Target, an archaeal sulfurtransferase of the TusA family: MLRPIGEEDDGCVEKSPQRHAIMGGATKPAPTHRLNVLGFHCPVPVMKTKEALLGLNKGDVLEVLADDPETRFDMPMVLGRTHHRLLEMQEEHGELRFLIEVDP

Starting antibody Fv, heavy chain (HC) and light chain (LC): VH: EVQLVESGGGVVQPGRSLRLSCAASGFIIGNVIMHWVRQAPGKGPEWVAVIMRSFPTTHSADSVKGRFTISRDNSFNTLYLQMNSLGPEDTAVYYCAREQIPPGGGRGYLSLLFWGQGTLVTVSS VL: QSVLTQPPSVSGAPGQRVTISCTGSSSNIGTSSTVHWYQQLPGRAPKLLIFDNDGRPSGVPDRFSGSKSGTSASLAITGLQTEDEAYYYCQSFDFRGVEVVFGGGTKVTVL

The site joins a helical stretch of the target (P69 to M77), a strand (L86 to E91) and nearby loop residues, including C42 and D68. Both antibody chains meet at the target's F73, with HC CDR-H2 facing E70 and the LC reaching the strand. Numbering is sequential along each chain, and residues without an HC or LC label belong to the target. All structures and binding effects come from modeling, and none has been tested experimentally.

## Mutant 1

Problem: HC F55 rests on C42 and P43, HC E99 grazes R72, and HC G106 grazes H93 and G94. Which way does predicted affinity move with three HC replacements: F to Q at position 55, E to K at 99 and G to A at 106?

Solution: Downward, with no reliable pose. Lysine near R72 may be repelled, though any of the three could be responsible. The start remains the working design.

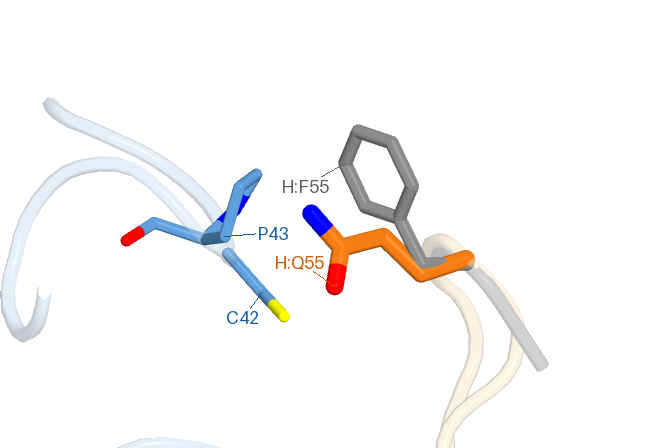
HC F to Q at position 55, overlaid on the earlier pose near C42 and P43, with the old side chain gray, the new orange and the target blue. The close-ups each come from a single predicted structure, whose polar contacts are dashed; the text goes by what most predictions agree on, which may be fewer bonds.

## Mutant 2

Problem: LC S33, in CDR-L1, has no lasting target contact. Is S to P at position 33 predicted to be better, worse or a tie?

Solution: Worse, and the pose becomes uncertain. Proline may restrict this version of the loop unfavorably.

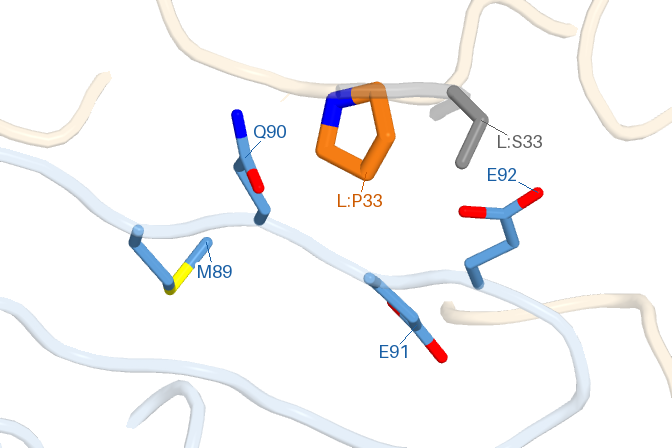
LC S to P at position 33, overlaid on the earlier pose near M89 to E92.

## Mutant 3

Problem: HC G105 brushes H93 and G94, LC F95 lies against L86, and LC V100 brushes F73. Do HC G to T at position 105, LC F to M at 95 and LC V to A at 100 favor or disfavor predicted binding?

Solution: They disfavor it, leaving no trustworthy pose. Reduced hydrophobic packing by the LC is one possible cause.

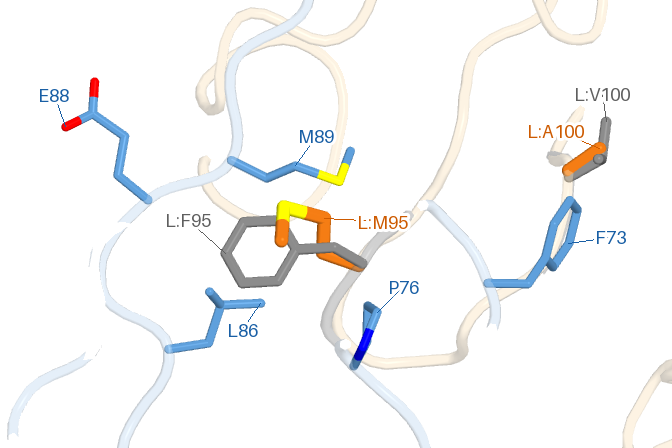
LC F to M at position 95 and V to A at 100, overlaid on the earlier pose near F73, L86 and M89.

## Mutant 4

Problem: HC T57, in CDR-H2, only skims E70 and D74. If we introduce T to R at position 57, does predicted binding go down?

Solution: No, it goes up. HC R57 forms salt bridges with both acids and leans on C42. Its long, positive side chain probably spans a gap threonine cannot. This becomes the working design.

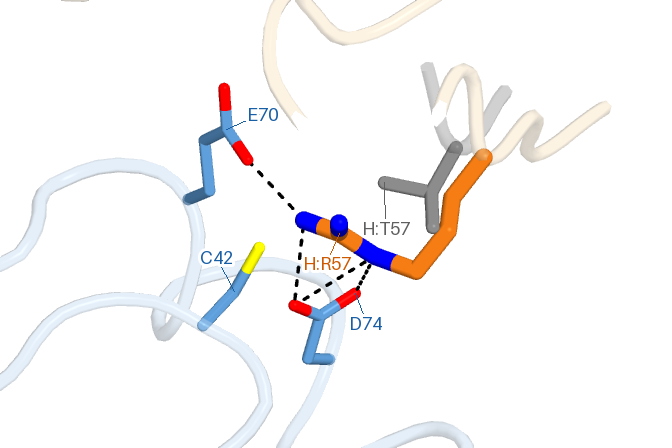
HC T to R at position 57, with C42, E70 and D74.

## Mutant 5

Problem: HC R57 pairs with E70 and D74, LC T31 skims E88 to Q90, and LC F95 covers L86 to M89. Do HC R to Y at position 57, LC T to I at 31 and LC F to L at 95 strengthen or weaken the modeled grip?

Solution: They weaken it greatly, and no dependable pose emerges. Tyrosine cannot form the salt bridges, which likely contributes.

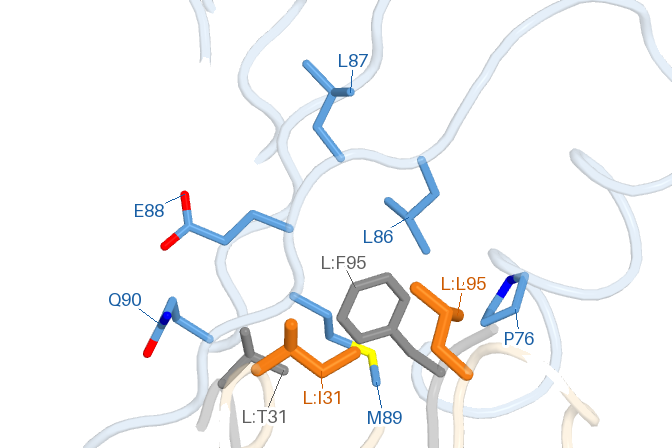
LC F to L at position 95 and T to I at 31, with P76 and L86 to Q90.

## Mutant 6

Problem: HC M52 contacts E70 and F73, LC T34 grazes E91, and LC V98 contacts F73, P76 and M77. Where does predicted affinity go with HC M to H at position 52, LC T to H at 34 and LC V to D at 98?

Solution: Sharply downward, with the pose unresolved. Burying aspartate against a hydrophobic patch is a plausible cost.

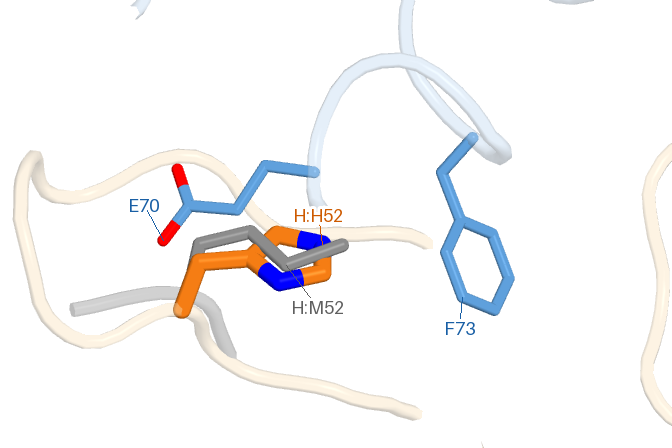
HC M to H at position 52, overlaid on the earlier pose near E70 and F73.

## Mutant 7

Problem: HC S54 makes a backbone hydrogen bond to E70, HC F55 touches C42, and LC F93 contacts R72, F73 and M89. Take HC S to G at position 54, HC F to W at 55 and LC F to L at 93: is the prediction better, worse or tied?

Solution: Far worse. With two contact regions altered and no credible pose, the cause stays open.

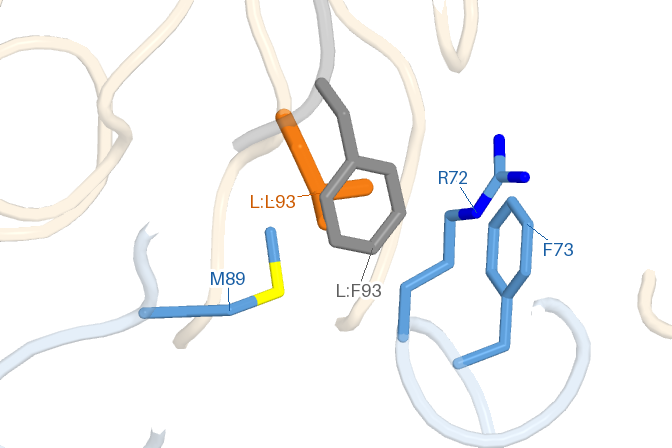
LC F to L at position 93, with R72, F73 and M89.

## Mutant 8

Problem: LC S32 now only brushes M89. Does S to G at position 32 favor or disfavor modeled binding?

Solution: It favors it, and is carried forward. LC G32 merely grazes E91, and HC Y109 leaves R72, so these contacts do not explain the gain. Glycine may let CDR-L1 settle against the strand.

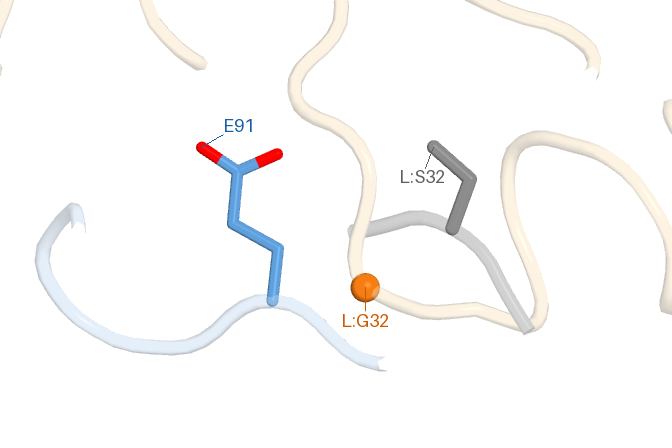
LC S to G at position 32, with E91.

## Mutant 9

Problem: HC F55 skims C42, LC T31 touches M89 and bonds backbone to backbone with E91, and LC F93 contacts R72, F73 and M89. With HC F to Y at position 55, LC T to L at 31 and LC F to L at 93, does predicted binding fall?

Solution: Yes, steeply, and the pose is unreliable. Both mutants with LC L93 fare badly, so its branched shape may fit poorly, though neither isolates it.

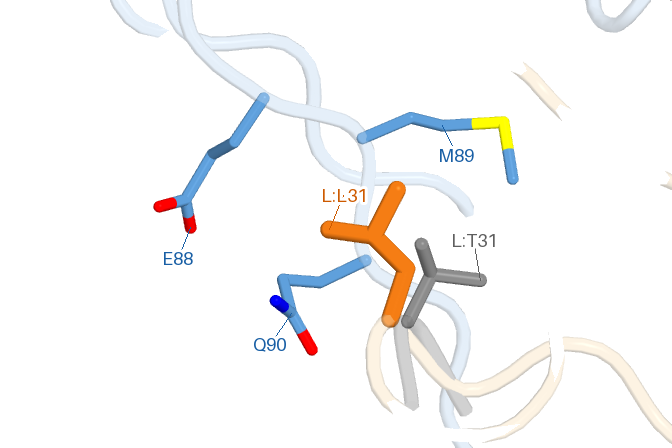
LC T to L at position 31, overlaid on the earlier pose near E88, M89 and Q90.

## Mutant 10

Problem: HC L110 lies against R72 and F73, while LC T31 and LC F93 sit as just described. Do HC L to S at position 110, LC T to G at 31 and LC F to M at 93 tighten or loosen the predicted grip?

Solution: They tighten it greatly, giving a new working design. LC G31 bonds backbone to backbone with M89, LC M93 packs against F73 and M89, and HC S110 touches R72. Salt bridges appear from HC E99 to R72 and HC R53 to D68, although HC W47 leaves F73. Smaller or more flexible residues may together allow closer seating.

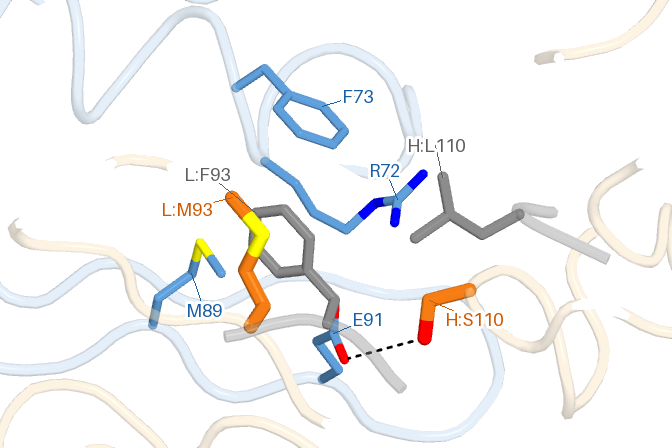
LC F to M at position 93 and HC L to S at 110, with R72, F73, M89 and E91.

## Mutant 11

Problem: HC M52 contacts E70 and F73, HC R107 touches H93, and HC G108 has no stable contact. How does computed affinity move with HC M to G at position 52, R to H at 107 and G to R at 108?

Solution: Far downward. HC H107 reaches G94 and HC R108 reaches P69, but HC G52 loses F73, HC R57 loses its E70 salt bridge, and HC Y109 leaves P69. Removing methionine may hollow out the interface.

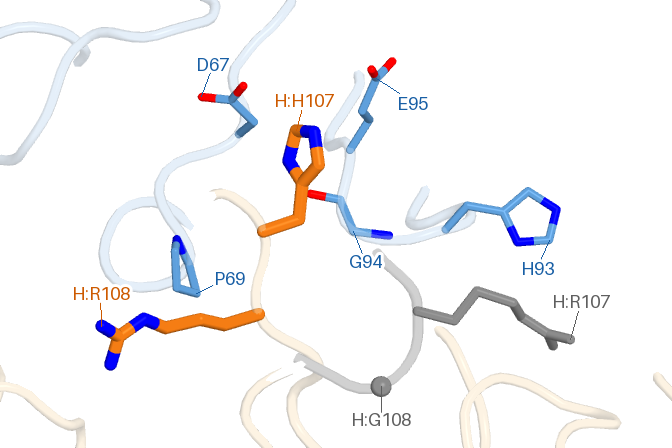
HC R to H at position 107 and G to R at 108 near P69, H93 and G94, with the old binder overlaid on the new pose.

## Mutant 12

Problem: HC G30, in CDR-H1, makes no persistent target contact. Is G to S at position 30 predicted to be better, worse or a tie?

Solution: A tie. HC G105 loses a backbone bond to G94, but the serine stays clear of the target, probably explaining the indifference. The working design keeps glycine.

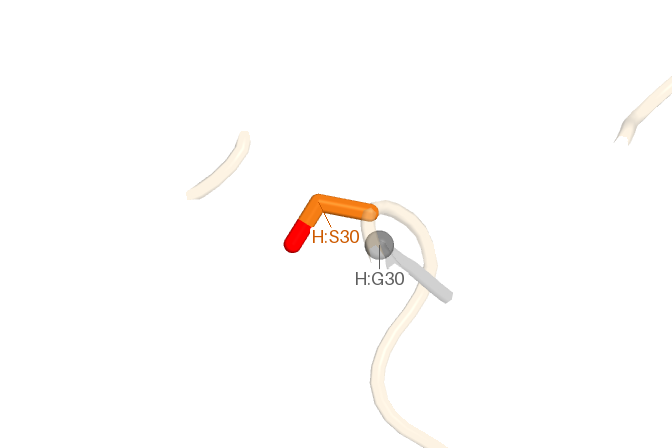
HC G to S at position 30, with no target residue near enough to draw.

## Mutant 13

Problem: HC I33 contacts P69 and E70, HC R53 pairs with D68 and E70, and LC F95 covers P76 and L86 to M89. Do HC I to V at position 33, HC R to V at 53 and LC F to L at 95 help or hinder predicted binding?

Solution: They hinder it severely. HC V33 loses contact, HC V53 keeps only a backbone bond to E70, and LC L95 misses P76 and L87. Lost charge pairing and thinner packing probably add up.

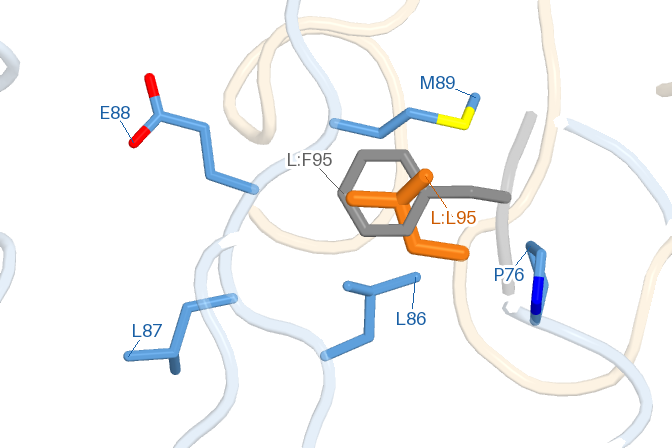
LC F to L at position 95, with P76 and L86 to M89.

## Mutant 14

Problem: HC I101 has no regular contact, LC S33 now bonds backbone to backbone with M89, and LC V100 touches F73. If we introduce HC I to G at position 101, LC S to P at 33 and LC V to F at 100, does modeled binding drop?

Solution: No, it rises, and all three are kept. LC P33 packs against M89, LC F100 meets F73, and HC S110 hydrogen-bonds to R72, while HC G101 stays clear. The proline was unfavorable alone earlier; the glycines now preceding it may accommodate it, or its companions may supply the gain.

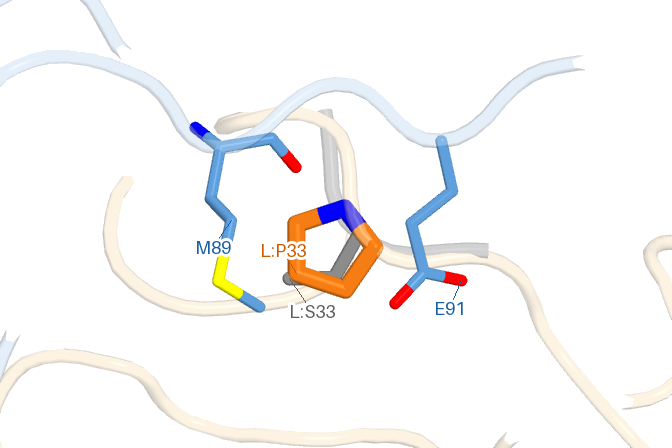
LC S to P at position 33, with M89 and E91.

## Mutant 15

Problem: HC N31 and HC R107 currently lack firm contacts, and LC T34 hydrogen-bonds to E91. Do HC N to S at position 31, HC R to H at 107 and LC T to A at 34 strengthen or weaken the predicted grip?

Solution: Neither, and the working design stands. HC H107 engages H93 and G94, and LC A34 bonds to E91 through its backbone, but HC G106 loses its bond to G94. Gains and losses may cancel.

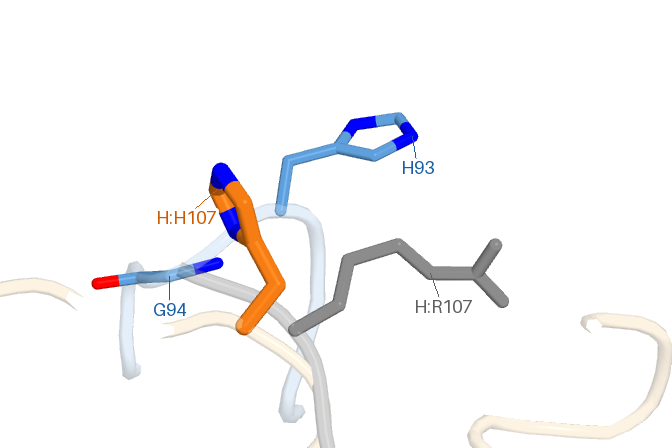
HC R to H at position 107, with H93 and G94.

## Mutant 16

Problem: HC M52 contacts E70 and F73, LC G31 bonds to the M89 backbone, and LC G32 skims M89 to E91. Which way does expected affinity move with HC M to N at position 52, LC G to R at 31 and LC G to T at 32?

Solution: Steeply downward, without a convincing pose. Asparagine may cover F73 poorly, and added side chains may crowd CDR-L1.

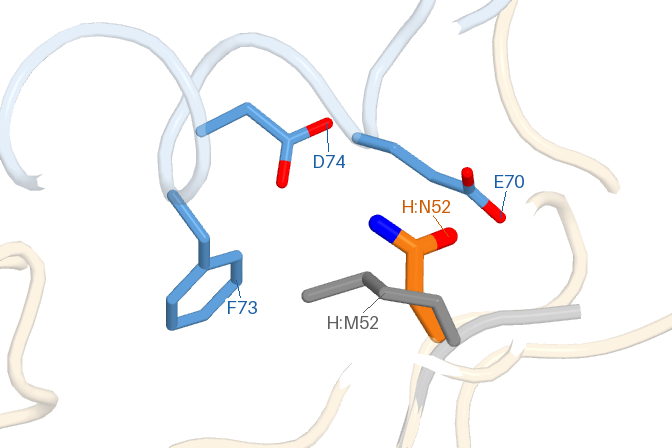
HC M to N at position 52, overlaid on the earlier pose near E70, F73 and D74.

## Mutant 17

Problem: HC V50 touches F73, HC Y109 contacts P69, R72 and G94, and HC S110 hydrogen-bonds to R72. Are HC V to L at position 50, Y to L at 109 and S to H at 110 together predicted to be better, worse or a tie?

Solution: Far worse. HC L50 retains F73 and HC L109 trades G94 for E91. HC H110 touches R72 without hydrogen bonding, and the salt bridge from HC E99 disappears. Disrupted polar pairing around R72 is a likely contributor.

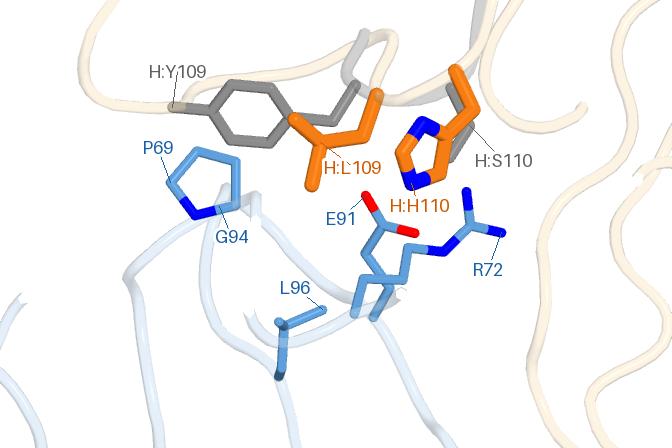
HC Y to L at position 109 and S to H at 110, with P69, R72, E91 and G94.

## What the target wants

Mutant 14 is the best design, with a confidently modeled interface and predicted binding far better than the start: VH: EVQLVESGGGVVQPGRSLRLSCAASGFIIGNVIMHWVRQAPGKGPEWVAVIMRSFPRTHSADSVKGRFTISRDNSFNTLYLQMNSLGPEDTAVYYCAREQGPPGGGRGYSSLLFWGQGTLVTVSS VL: QSVLTQPPSVSGAPGQRVTISCTGSSSNIGGGPTVHWYQQLPGRAPKLLIFDNDGRPSGVPDRFSGSKSGTSASLAITGLQTEDEAYYYCQSMDFRGVEFVFGGGTKVTVL

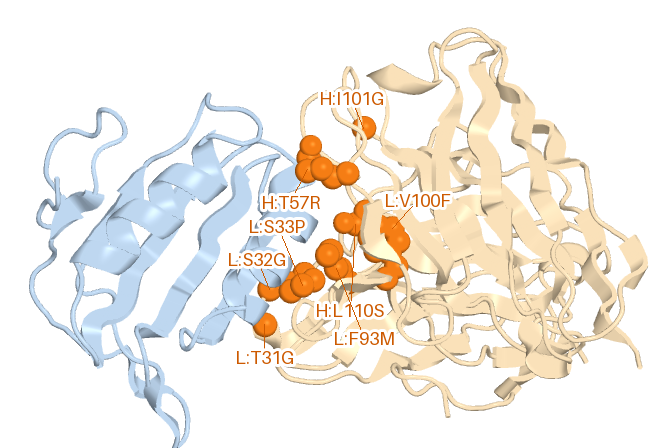
The final complex, with the target pale blue, the binder pale orange and side chains changed from the start as orange spheres.

The predictions favor arginines at HC 53 and 57 facing the acidic D68, E70 and D74. They favor hydrophobic cover for F73 from HC V50, HC M52, LC M93, LC V98 and LC F100. R72 pairs with the acidic HC E99 and the small, polar HC S110, with aromatic HC Y109 alongside. The strand suits an aromatic LC F95 and glycines at LC 31 and 32, next to LC P33 on M89.

The predictions argue against removing those arginines, putting polar residues or cavities beside F73, shrinking LC F95 or enlarging the CDR-L1 glycines. Most of these warnings rest on combined replacements; only HC R57 and LC G32 show a predicted benefit on their own.